The target is a ThiS family protein from Planctomycetaceae: MPIHVELFGIPRQRAGVKELDVTAGDLQSLLLAIGRELPQLLDVCLDHDGRLKSGYLANINGRAFVTAAETPLTDGDNVLILSADAGG

The starting binder is a nanobody, numbered sequentially rather than by an antibody scheme: EVQLVESGGGVVQPGGSLRLSCAASGFTLSNYWMYWYRQAAGIERELIAAIFDGNRTFYVDSVKGRFTISRDNSENTMYLQMNSLRAEDTGLYYCARSEARRYGRDYIYEVDSWGQGTLVTVSS

A model of the two together, with the target as the first chain:
């Protein structure tokens, strides 16, 4: 099973889709794959090295917010990519 | 000792409203990332809303536009205002806290404290 990715905020707006499935073994590989599939996100919320830009977060399975590229992922994981917006 | 106590749950008709409270003790709530989770029967707890440093917030699609997370620093209390409630909103609602934990040169924010939950039932 792939990783299920849900996009929120600016990532969703720029991507034009709210979700996608991607095969990846860690966060860096996931973000690189997202950048290939949705290049409109490059230099917005993703850099070209498979990292999130400042102001963007990844959440794994609803339990942990992470930024580390080497964070392991397992098939069937659900990853949220979001911008934390002001004004709540 | 860190404690989180939820209240405000109850039975409400579809379309109705409830306001949940999460009273915190043993720490200053405004210094932490705080969350609301819900758990319907037979499924895992799911994150539904977060409040980060400042007034930055996040909501999942199923609640965005209907629920509002907020906090009152003078009362050391977080709230969830729930409007336009639907049957699928029925479940146990938990507040939760996370603190930054070093992970190499980065940080990870895992939930480290949970409340006991407050039950919300939306039924006709």
């Amino acid at each position: 099973m792939p990783i299920h990715v849900e996009l929120f905020g600016i990532p969703r707006q720029r991507a034009g889709v709210k979700e996608l499935d991607v095969t990846a073994g860690d966060l860096q590989s996931l973000l690189l794959a997202i950048g290939r599939e949705l290049p409109q996100l490059l230099d917005v919320c993703l850099d070209h090295d498979g990292r999130l830009k400042s102001g963007y977060l990844a959440n794994i399975n609803g339990r942990a917010f992470v930024t580390a590229a080497e964070t392991p992922l397992t098939d069937g994981d659900n990853v949220l990519i979001l911008s934390a917006d002001a004004g709540g | 000792e860190v404690q989180l106590v939820e209240s405000g749950g109850g039975v409400v008709q579809p379309g109705g409203s409830l306001r949940l409270s999460c009273a915190a003790s043993g720490f200053t709530l405004s210094n932490y990332w705080m969350y609301w989770y819900r758990q319907a029967a037979g499924i895992e707890r799911e994150l539904i809303a977060a409040i980060f440093d400042g007034n930055r917030t996040f909501y999942v699609d199923s609640v965005k536009g209907r629920f509002t997370i907020s906090r009152d620093n003078s009362e050391n209390t977080m709230y969830l205002q729930m409007n336009s409630l639907r049957a699928e909103d029925t479940g146990l609602y938990y507040c939760a806290r996370s603190e930054a934990r070093r992970y190499g040169r980065d940080y990870i924010y895992e939930v480290d404290s949970w409340g006991q939950g407050t039950l919300v039932t939306v039924s006709s």

All structures and outcomes described here are computed predictions, plausible but untested by experiment.

The first variant carries Tyr103→Leu in the binder's CDR3, where the tyrosine rests against target Ala68. Its engagement with the target is predicted to remain steady, and the starting sequence stays as the working design. The leucine makes no lasting contact, which suggests that this contact with Ala68 is dispensable in the starting design.

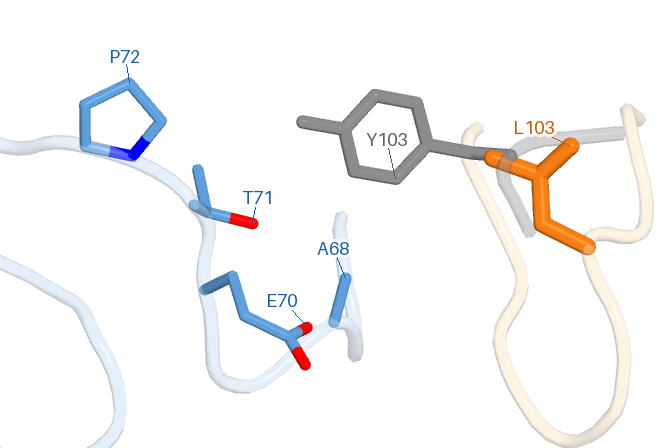
Tyr103→Leu near target Ala68 and Glu70, with the old side chain gray, the new one orange and target residues blue, as in every close-up. Here and below, any dashes link polar atoms that lie close in one sampled model; some don't hold up in repeat predictions, and the text doesn't count them.

The next variant is Arg56→Met + Phe58→Leu + Arg105→Glu + Glu110→Trp. In CDR2, Arg56 lies along target Ala84, Asp85 and Ala86, and Phe58 meets target Phe8, Leu80 and Leu82. In CDR3, Glu110 touches target Ala64, while Arg105 has no stable partner. Relative to the working design, these substitutions make the predicted interaction far weaker. No reliable complex emerges. Shrinking Phe58 may underfill a hydrophobic patch, but its effect is not isolated.

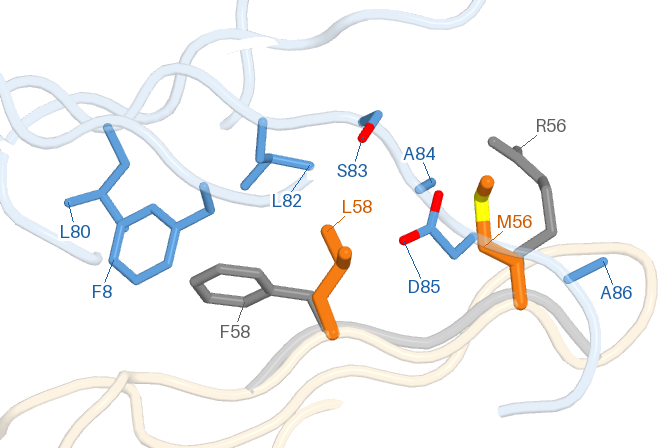
Phe58→Leu and Arg56→Met overlaid on the earlier pose, with target Phe8, Leu80, Leu82 and Ala84.

Tyr107→Ser replaces a CDR3 residue that only grazes target Phe65, Val66 and Thr67. Given this substitution, the nanobody is expected to bind better, and the variant becomes the working design. Ser107 hydrogen-bonds through its backbone to target Thr67, including a main-chain pairing. Binder Tyr103 also reaches target Glu70, while binder Arg56 leaves target Asp85. The smaller side chain may help the loop settle against the target's backbone.

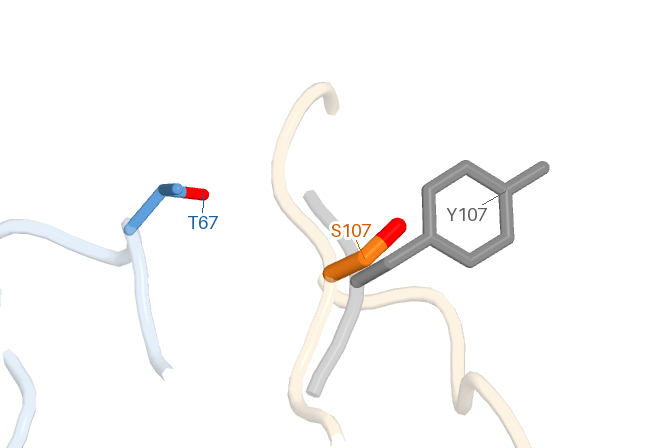
Tyr107→Ser beside target Thr67.

Trp33→Ile + Tyr35→Val + Ile108→Met + Val111→Tyr alters CDR1 and CDR3. Both CDR1 rings contact target Phe65, and Trp33 also meets target Leu57. Binder Ile108 sits against target Val66, and Val111 pairs its backbone with target Arg63. Relative to the working design, the result is predicted to be a far poorer binder. It cannot be placed with confidence. Loss of the aromatic cover over Phe65 is one possible cause, though the CDR3 changes may contribute.

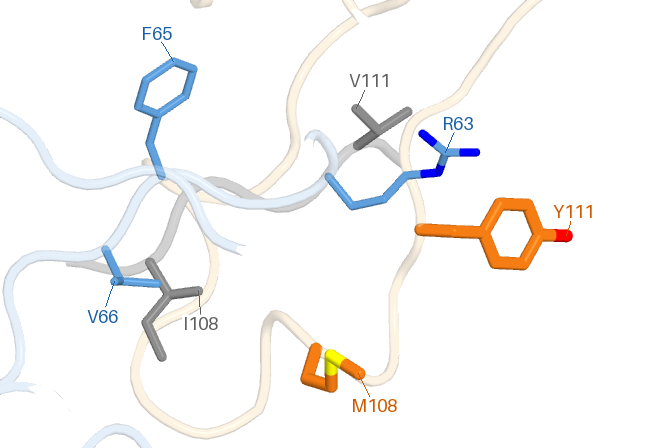
Ile108→Met and Val111→Tyr overlaid on the earlier pose, with target Arg63, Phe65 and Val66.

In Leu29→Ile + Ser30→Gly + Asn55→Asp + Arg101→Gln, which spans all three CDRs, only Asn55 has a steady contact, a main-chain hydrogen bond with target Gly87. The variant's modelled grip tightens, and all four substitutions are carried forward. Asp55 keeps that bond, and binder Arg105 now lies against target Arg51 despite their like charges. These contacts do not explain the gain, and no single substitution can be credited.

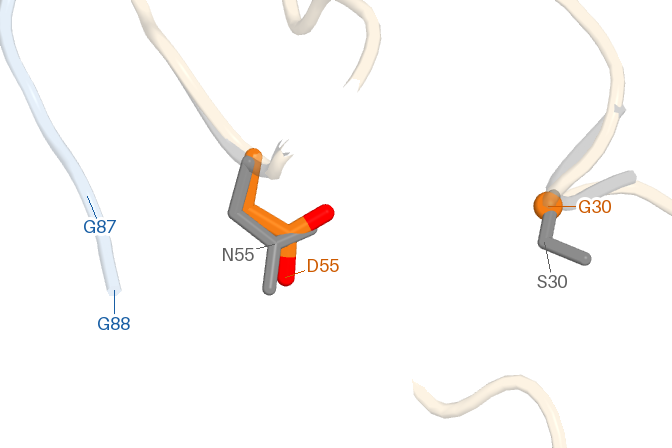
Asn55→Asp and Ser30→Gly, with target Gly87 and Gly88.

Tyr103→Leu is tried on this new background, where the tyrosine only brushes target Ala68. Applied here, it is predicted to be strongly detrimental to binding. The leucine contacts target Gly55 and Leu57, and the backbones of binder Gly104 and Asp106 bond to target Thr67. Meanwhile, binder Phe52 trades target Ala84 for Leu82, and binder Tyr37 and Arg105 lose their packing against target Gly62 and Arg51, respectively. The rearrangement may cost more than the new contacts return.

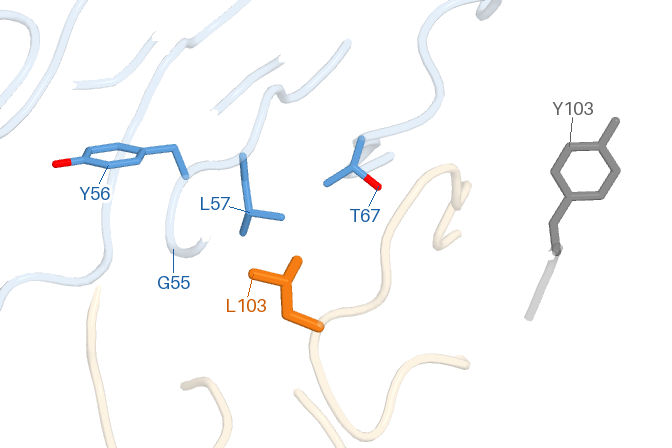
Tyr103→Leu, the old binder overlaid on the new pose, with target Gly55, Leu57 and Thr67.

Tyr109→His changes a CDR3 residue that both leans on target Phe65 and pairs with its backbone. The variant's predicted engagement intensifies, and it becomes the working design. Histidine retains the hydrogen bond but gives up the packing. A smaller, polar ring may suit this position, although no new contact accounts for the benefit.

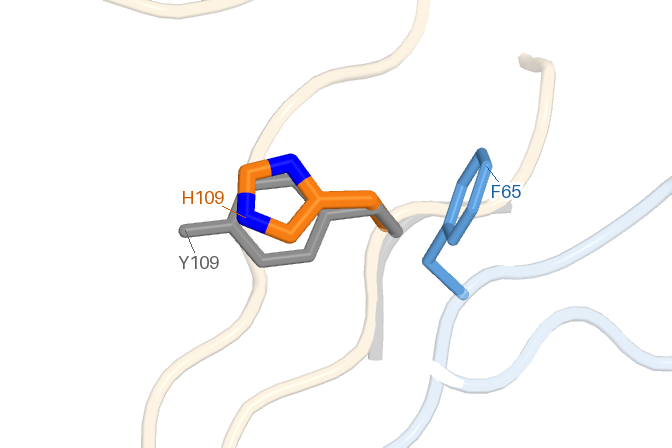
Tyr109→His beside target Phe65.

His109→Phe exchanges that histidine, with its backbone bond to target Phe65, for a nonpolar ring. Relative to the working design, it makes the computed interaction far weaker. The bond persists and packing against Phe65 returns, but the pose shifts. Binder Arg45 and Asp106 lose their respective hydrogen bonds to target Arg63 and Thr67, and binder Glu110 leaves target Ala64. Accommodating the larger, more hydrophobic ring may pull other contacts out of alignment.

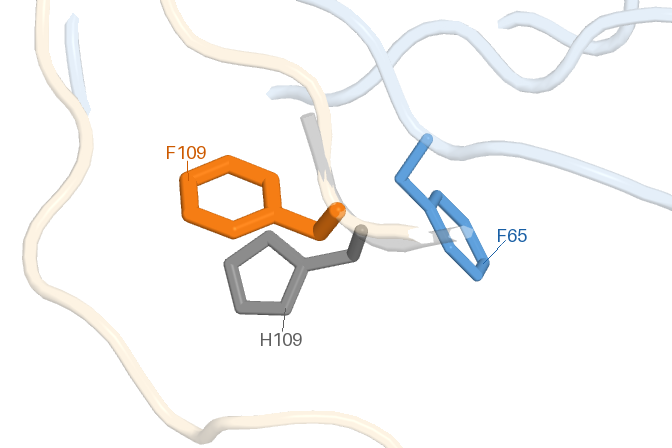
His109→Phe beside target Phe65.

Glu99→Arg + Tyr103→Leu + Arg105→Pro + His109→Tyr lies wholly within CDR3. Glu99 and Tyr103 have no stable partners at this stage, Arg105 adjoins target Arg51, and His109 bonds to target Phe65. Given these substitutions, the nanobody is expected to bind far worse. Its placement is uncertain. Proline may distort the loop, and position 109 reverts to a less favored residue, but the effects cannot be separated.

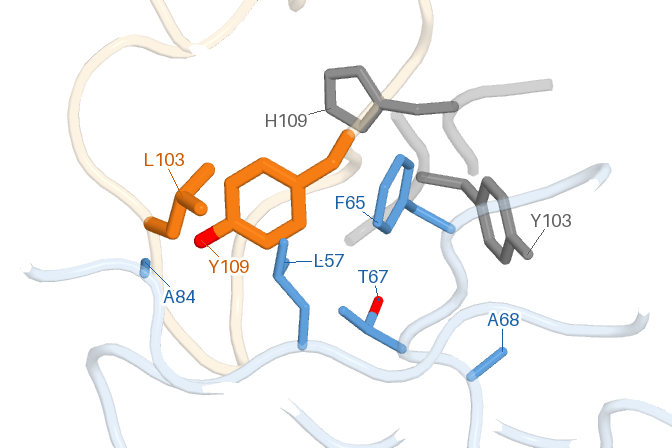
His109→Tyr and Tyr103→Leu, with target Leu57, Phe65, Thr67 and Ala68.

Arg105→Glu alone reverses the binder charge lying against target Arg51. Relative to the working design, it yields a roughly equivalent binder in the prediction and is not kept. The glutamate merely skims target Thr67 and forms no salt bridge with Arg51. Relief of repulsion may be offset by lost packing, or neither may matter much.

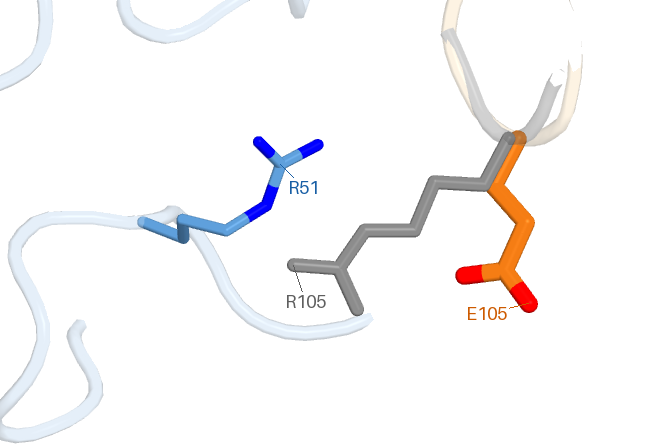
Arg105→Glu near target Arg51.

Phe52→Arg + Phe58→Leu + Tyr59→Asp + Asp106→Asn follows. Binder Phe52 covers target Leu57, Phe65 and Ala84, while Phe58 occupies the patch around target Phe8, which Tyr59 grazes. Binder Asp106 forms a salt bridge with target Arg51, bonds to Thr67 and touches Ala68, close to the like-charged Glu70. The predicted grip loosens greatly. No dependable pose is found, plausibly because the set puts charge against hydrophobic surface while removing a salt bridge.

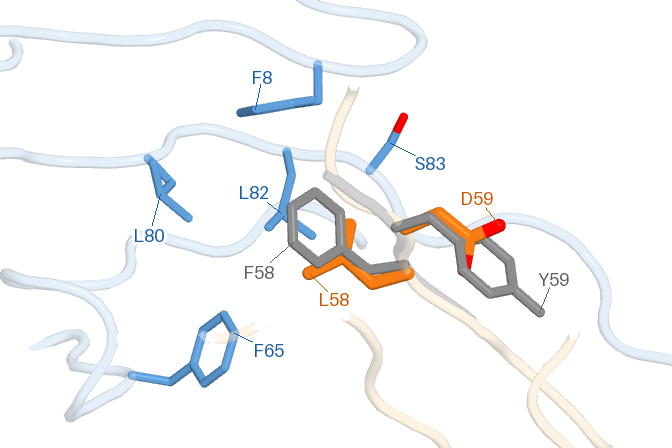
Phe58→Leu and Tyr59→Asp overlaid on the earlier pose, with target Phe8, Leu80 and Leu82.

Trp33→Phe + Asp55→Asn + Ser107→Tyr + His109→Tyr shrinks the ring over target Leu57 and Phe65 and reverts three residues whose backbones pair with target Gly87, Thr67 and Phe65. Applied to the working design, it is predicted to be highly detrimental to binding. Phe33 scarcely reaches Leu57, Asn55 has no steady contact, and binder Arg45 loses its bond to target Arg63. Both tyrosines keep their backbone bonds, and binder Tyr109 and Leu47 now touch Phe65. The loss may reflect thinner packing at position 33 together with the reversal of earlier gains.

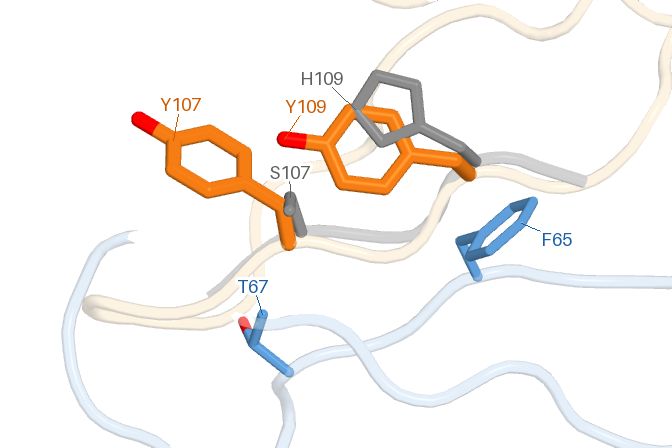
Ser107→Tyr and His109→Tyr, with target Phe65 and Thr67.

Thr57→His affects a CDR2 residue paired by its main chain with target Asp85. The variant's modelled engagement remains about the same, so threonine stays. Histidine preserves the bond and adds contact with target Asp85 and Gly87, suggesting that extra packing along this terminal loop is worth little.

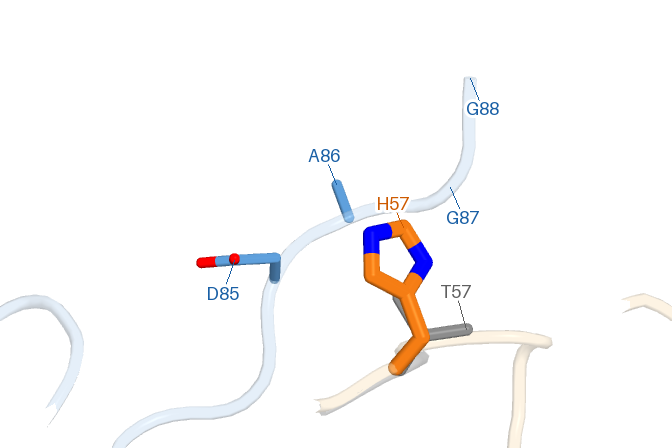
Thr57→His beside target Asp85, Ala86 and Gly87.

Tyr103→Leu is now tested alone alongside binder His109, with the tyrosine making no persistent target contact. Relative to the working design, it makes the predicted interaction far weaker. Leucine likewise finds no partner. Binder Leu47 gains contact with target Phe65, but binder Arg45 and Asp106 lose their bonds to target Arg63 and Thr67. The effect seems indirect, perhaps through a CDR3 conformation on which the starting design does not depend.

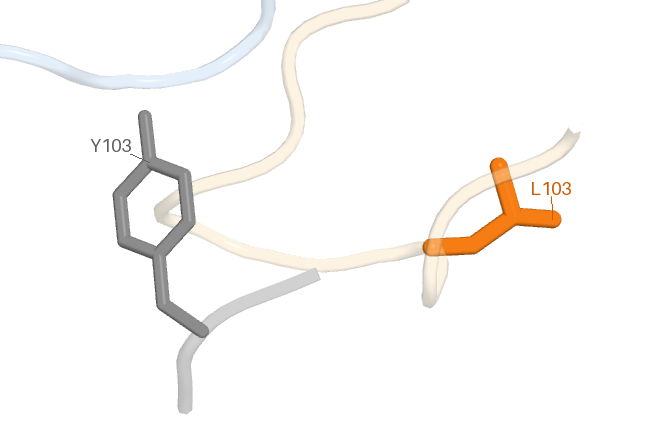
Tyr103→Leu, the old binder overlaid on the new pose, with no target residue near enough to draw.

In Arg56→Lys + Thr57→Val + Arg105→Tyr + Val111→Leu, the two arginines touch target Ala84 and Arg51, while Thr57 and Val111 pair with the backbones of target Asp85 and Arg63. Given this set, the nanobody is expected to bind much worse. No trustworthy arrangement results, so the cause is unclear, even though three of the substitutions roughly preserve size.

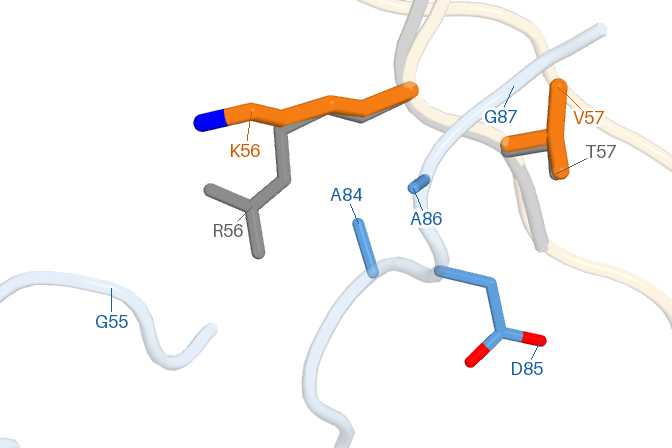
Arg56→Lys and Thr57→Val overlaid on the earlier pose, with target Ala84, Asp85 and Ala86.

Of the positions in Asn31→Asp + Gln101→Arg + Tyr103→Leu + Ser107→Tyr, only Ser107 steadily engages the target, through backbone bonds to Thr67. Relative to the working design, the variant is predicted to be a poorer binder. Tyr107 still bonds to Thr67 but loses the main-chain pairing. Binder Asp106 gains packing against Thr67, and binder Arg105 withdraws from target Arg51. The result fits a preference for serine at 107, although the other changes may share responsibility.

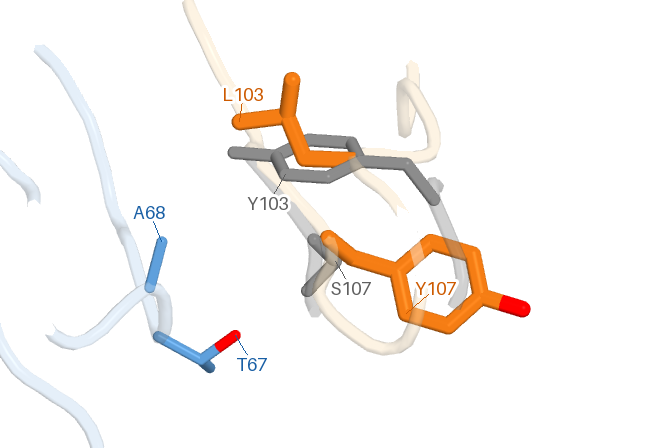
Ser107→Tyr and Tyr103→Leu, with target Thr67 and Ala68.

Arg56→Phe replaces the CDR2 arginine resting on target Ala84. The variant's computed grip loosens sharply. Phenylalanine still touches Ala84, but the salt bridge between binder Lys64 and target Asp85 disappears. Arginine may help hold this acidic stretch of the target in place in a way that a neutral ring cannot.

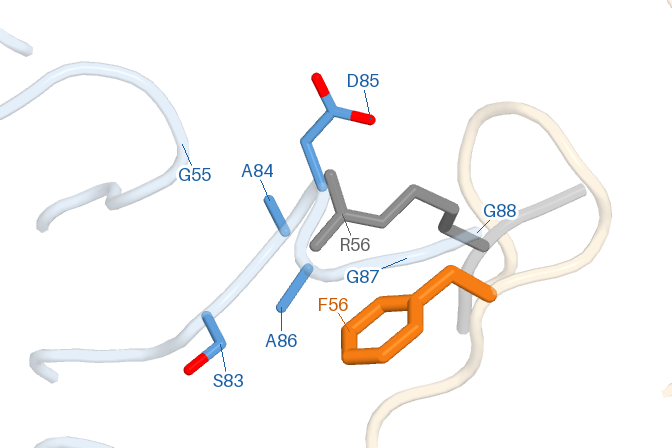
Arg56→Phe beside target Ala84, Asp85 and Ala86.

Asp55→Tyr + Thr57→Trp + Ser107→Tyr + Glu110→Arg enlarges three residues that pair with the backbones of target Gly87, Asp85 and Thr67, and reverses a charge beside target Ala64. Applied to the working design, it is predicted to be severely detrimental to binding. The complex is too uncertain to interpret, though crowding of the backbone pairings is a possible cause.

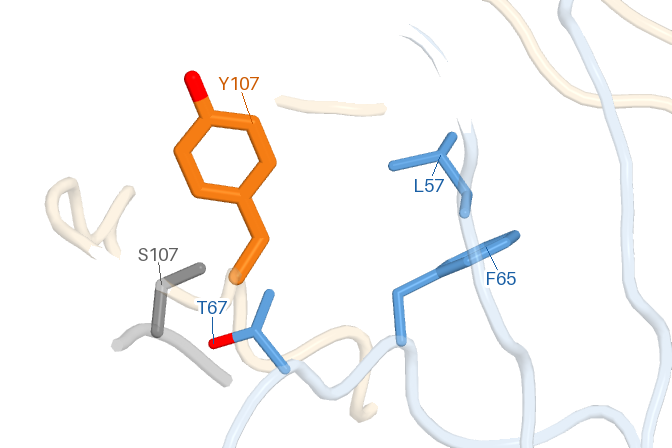
Ser107→Tyr overlaid on the earlier pose, with target Leu57, Phe65 and Thr67.

The best design overall carries Leu29→Ile + Ser30→Gly + Asn55→Asp + Arg101→Gln + Tyr107→Ser + Tyr109→His. Its interface is confidently modelled, and it is predicted to bind far better than the starting nanobody.

Its sequence is: EVQLVESGGGVVQPGGSLRLSCAASGFTIGNYWMYWYRQAAGIERELIAAIFDGDRTFYVDSVKGRFTISRDNSENTMYLQMNSLRAEDTGLYYCARSEAQRYGRDSIHEVDSWGQGTLVTVSS

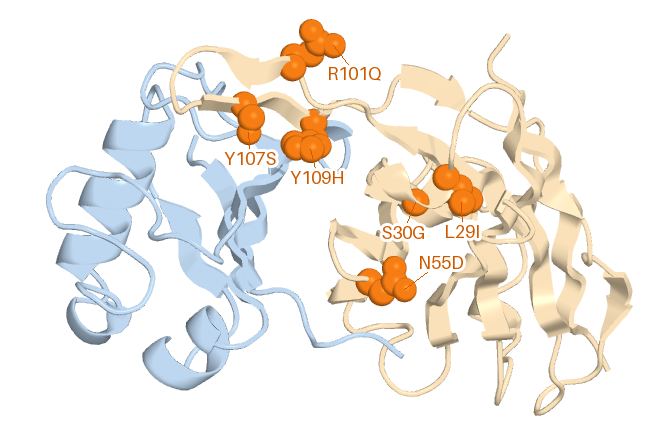
The final complex, with the target pale blue, the binder pale orange and side chains that differ from the start as orange spheres.

Against this target, the predictions favor backbone pairing supported by aromatic packing. Binder residues 107, 109 and 111 pair with target Thr67, Phe65 and Arg63, and residues 55 and 57 with target Gly87 and Asp85. The clearest preferences are for a small serine at 107 and a compact, polar histidine at 109. Binder Trp33, Tyr35 and Phe52 surround target Phe65, and binder Phe58 covers target Phe8, Leu80 and Leu82. These rings appear worth keeping, although they are only ever changed in combination. Binder Asp61, Lys64 and Asp106 supply complementary charges for target Arg12, Asp85 and Arg51.

The predictions disfavor tyrosine at binder position 107, tyrosine or phenylalanine at 109, and phenylalanine in place of Arg56, while tolerating histidine at 57 and glutamate at 105. They also favor keeping Tyr103 over leucine in the improved binder, despite its lack of steady contact: a substitution that looks harmless in one background can be costly in another.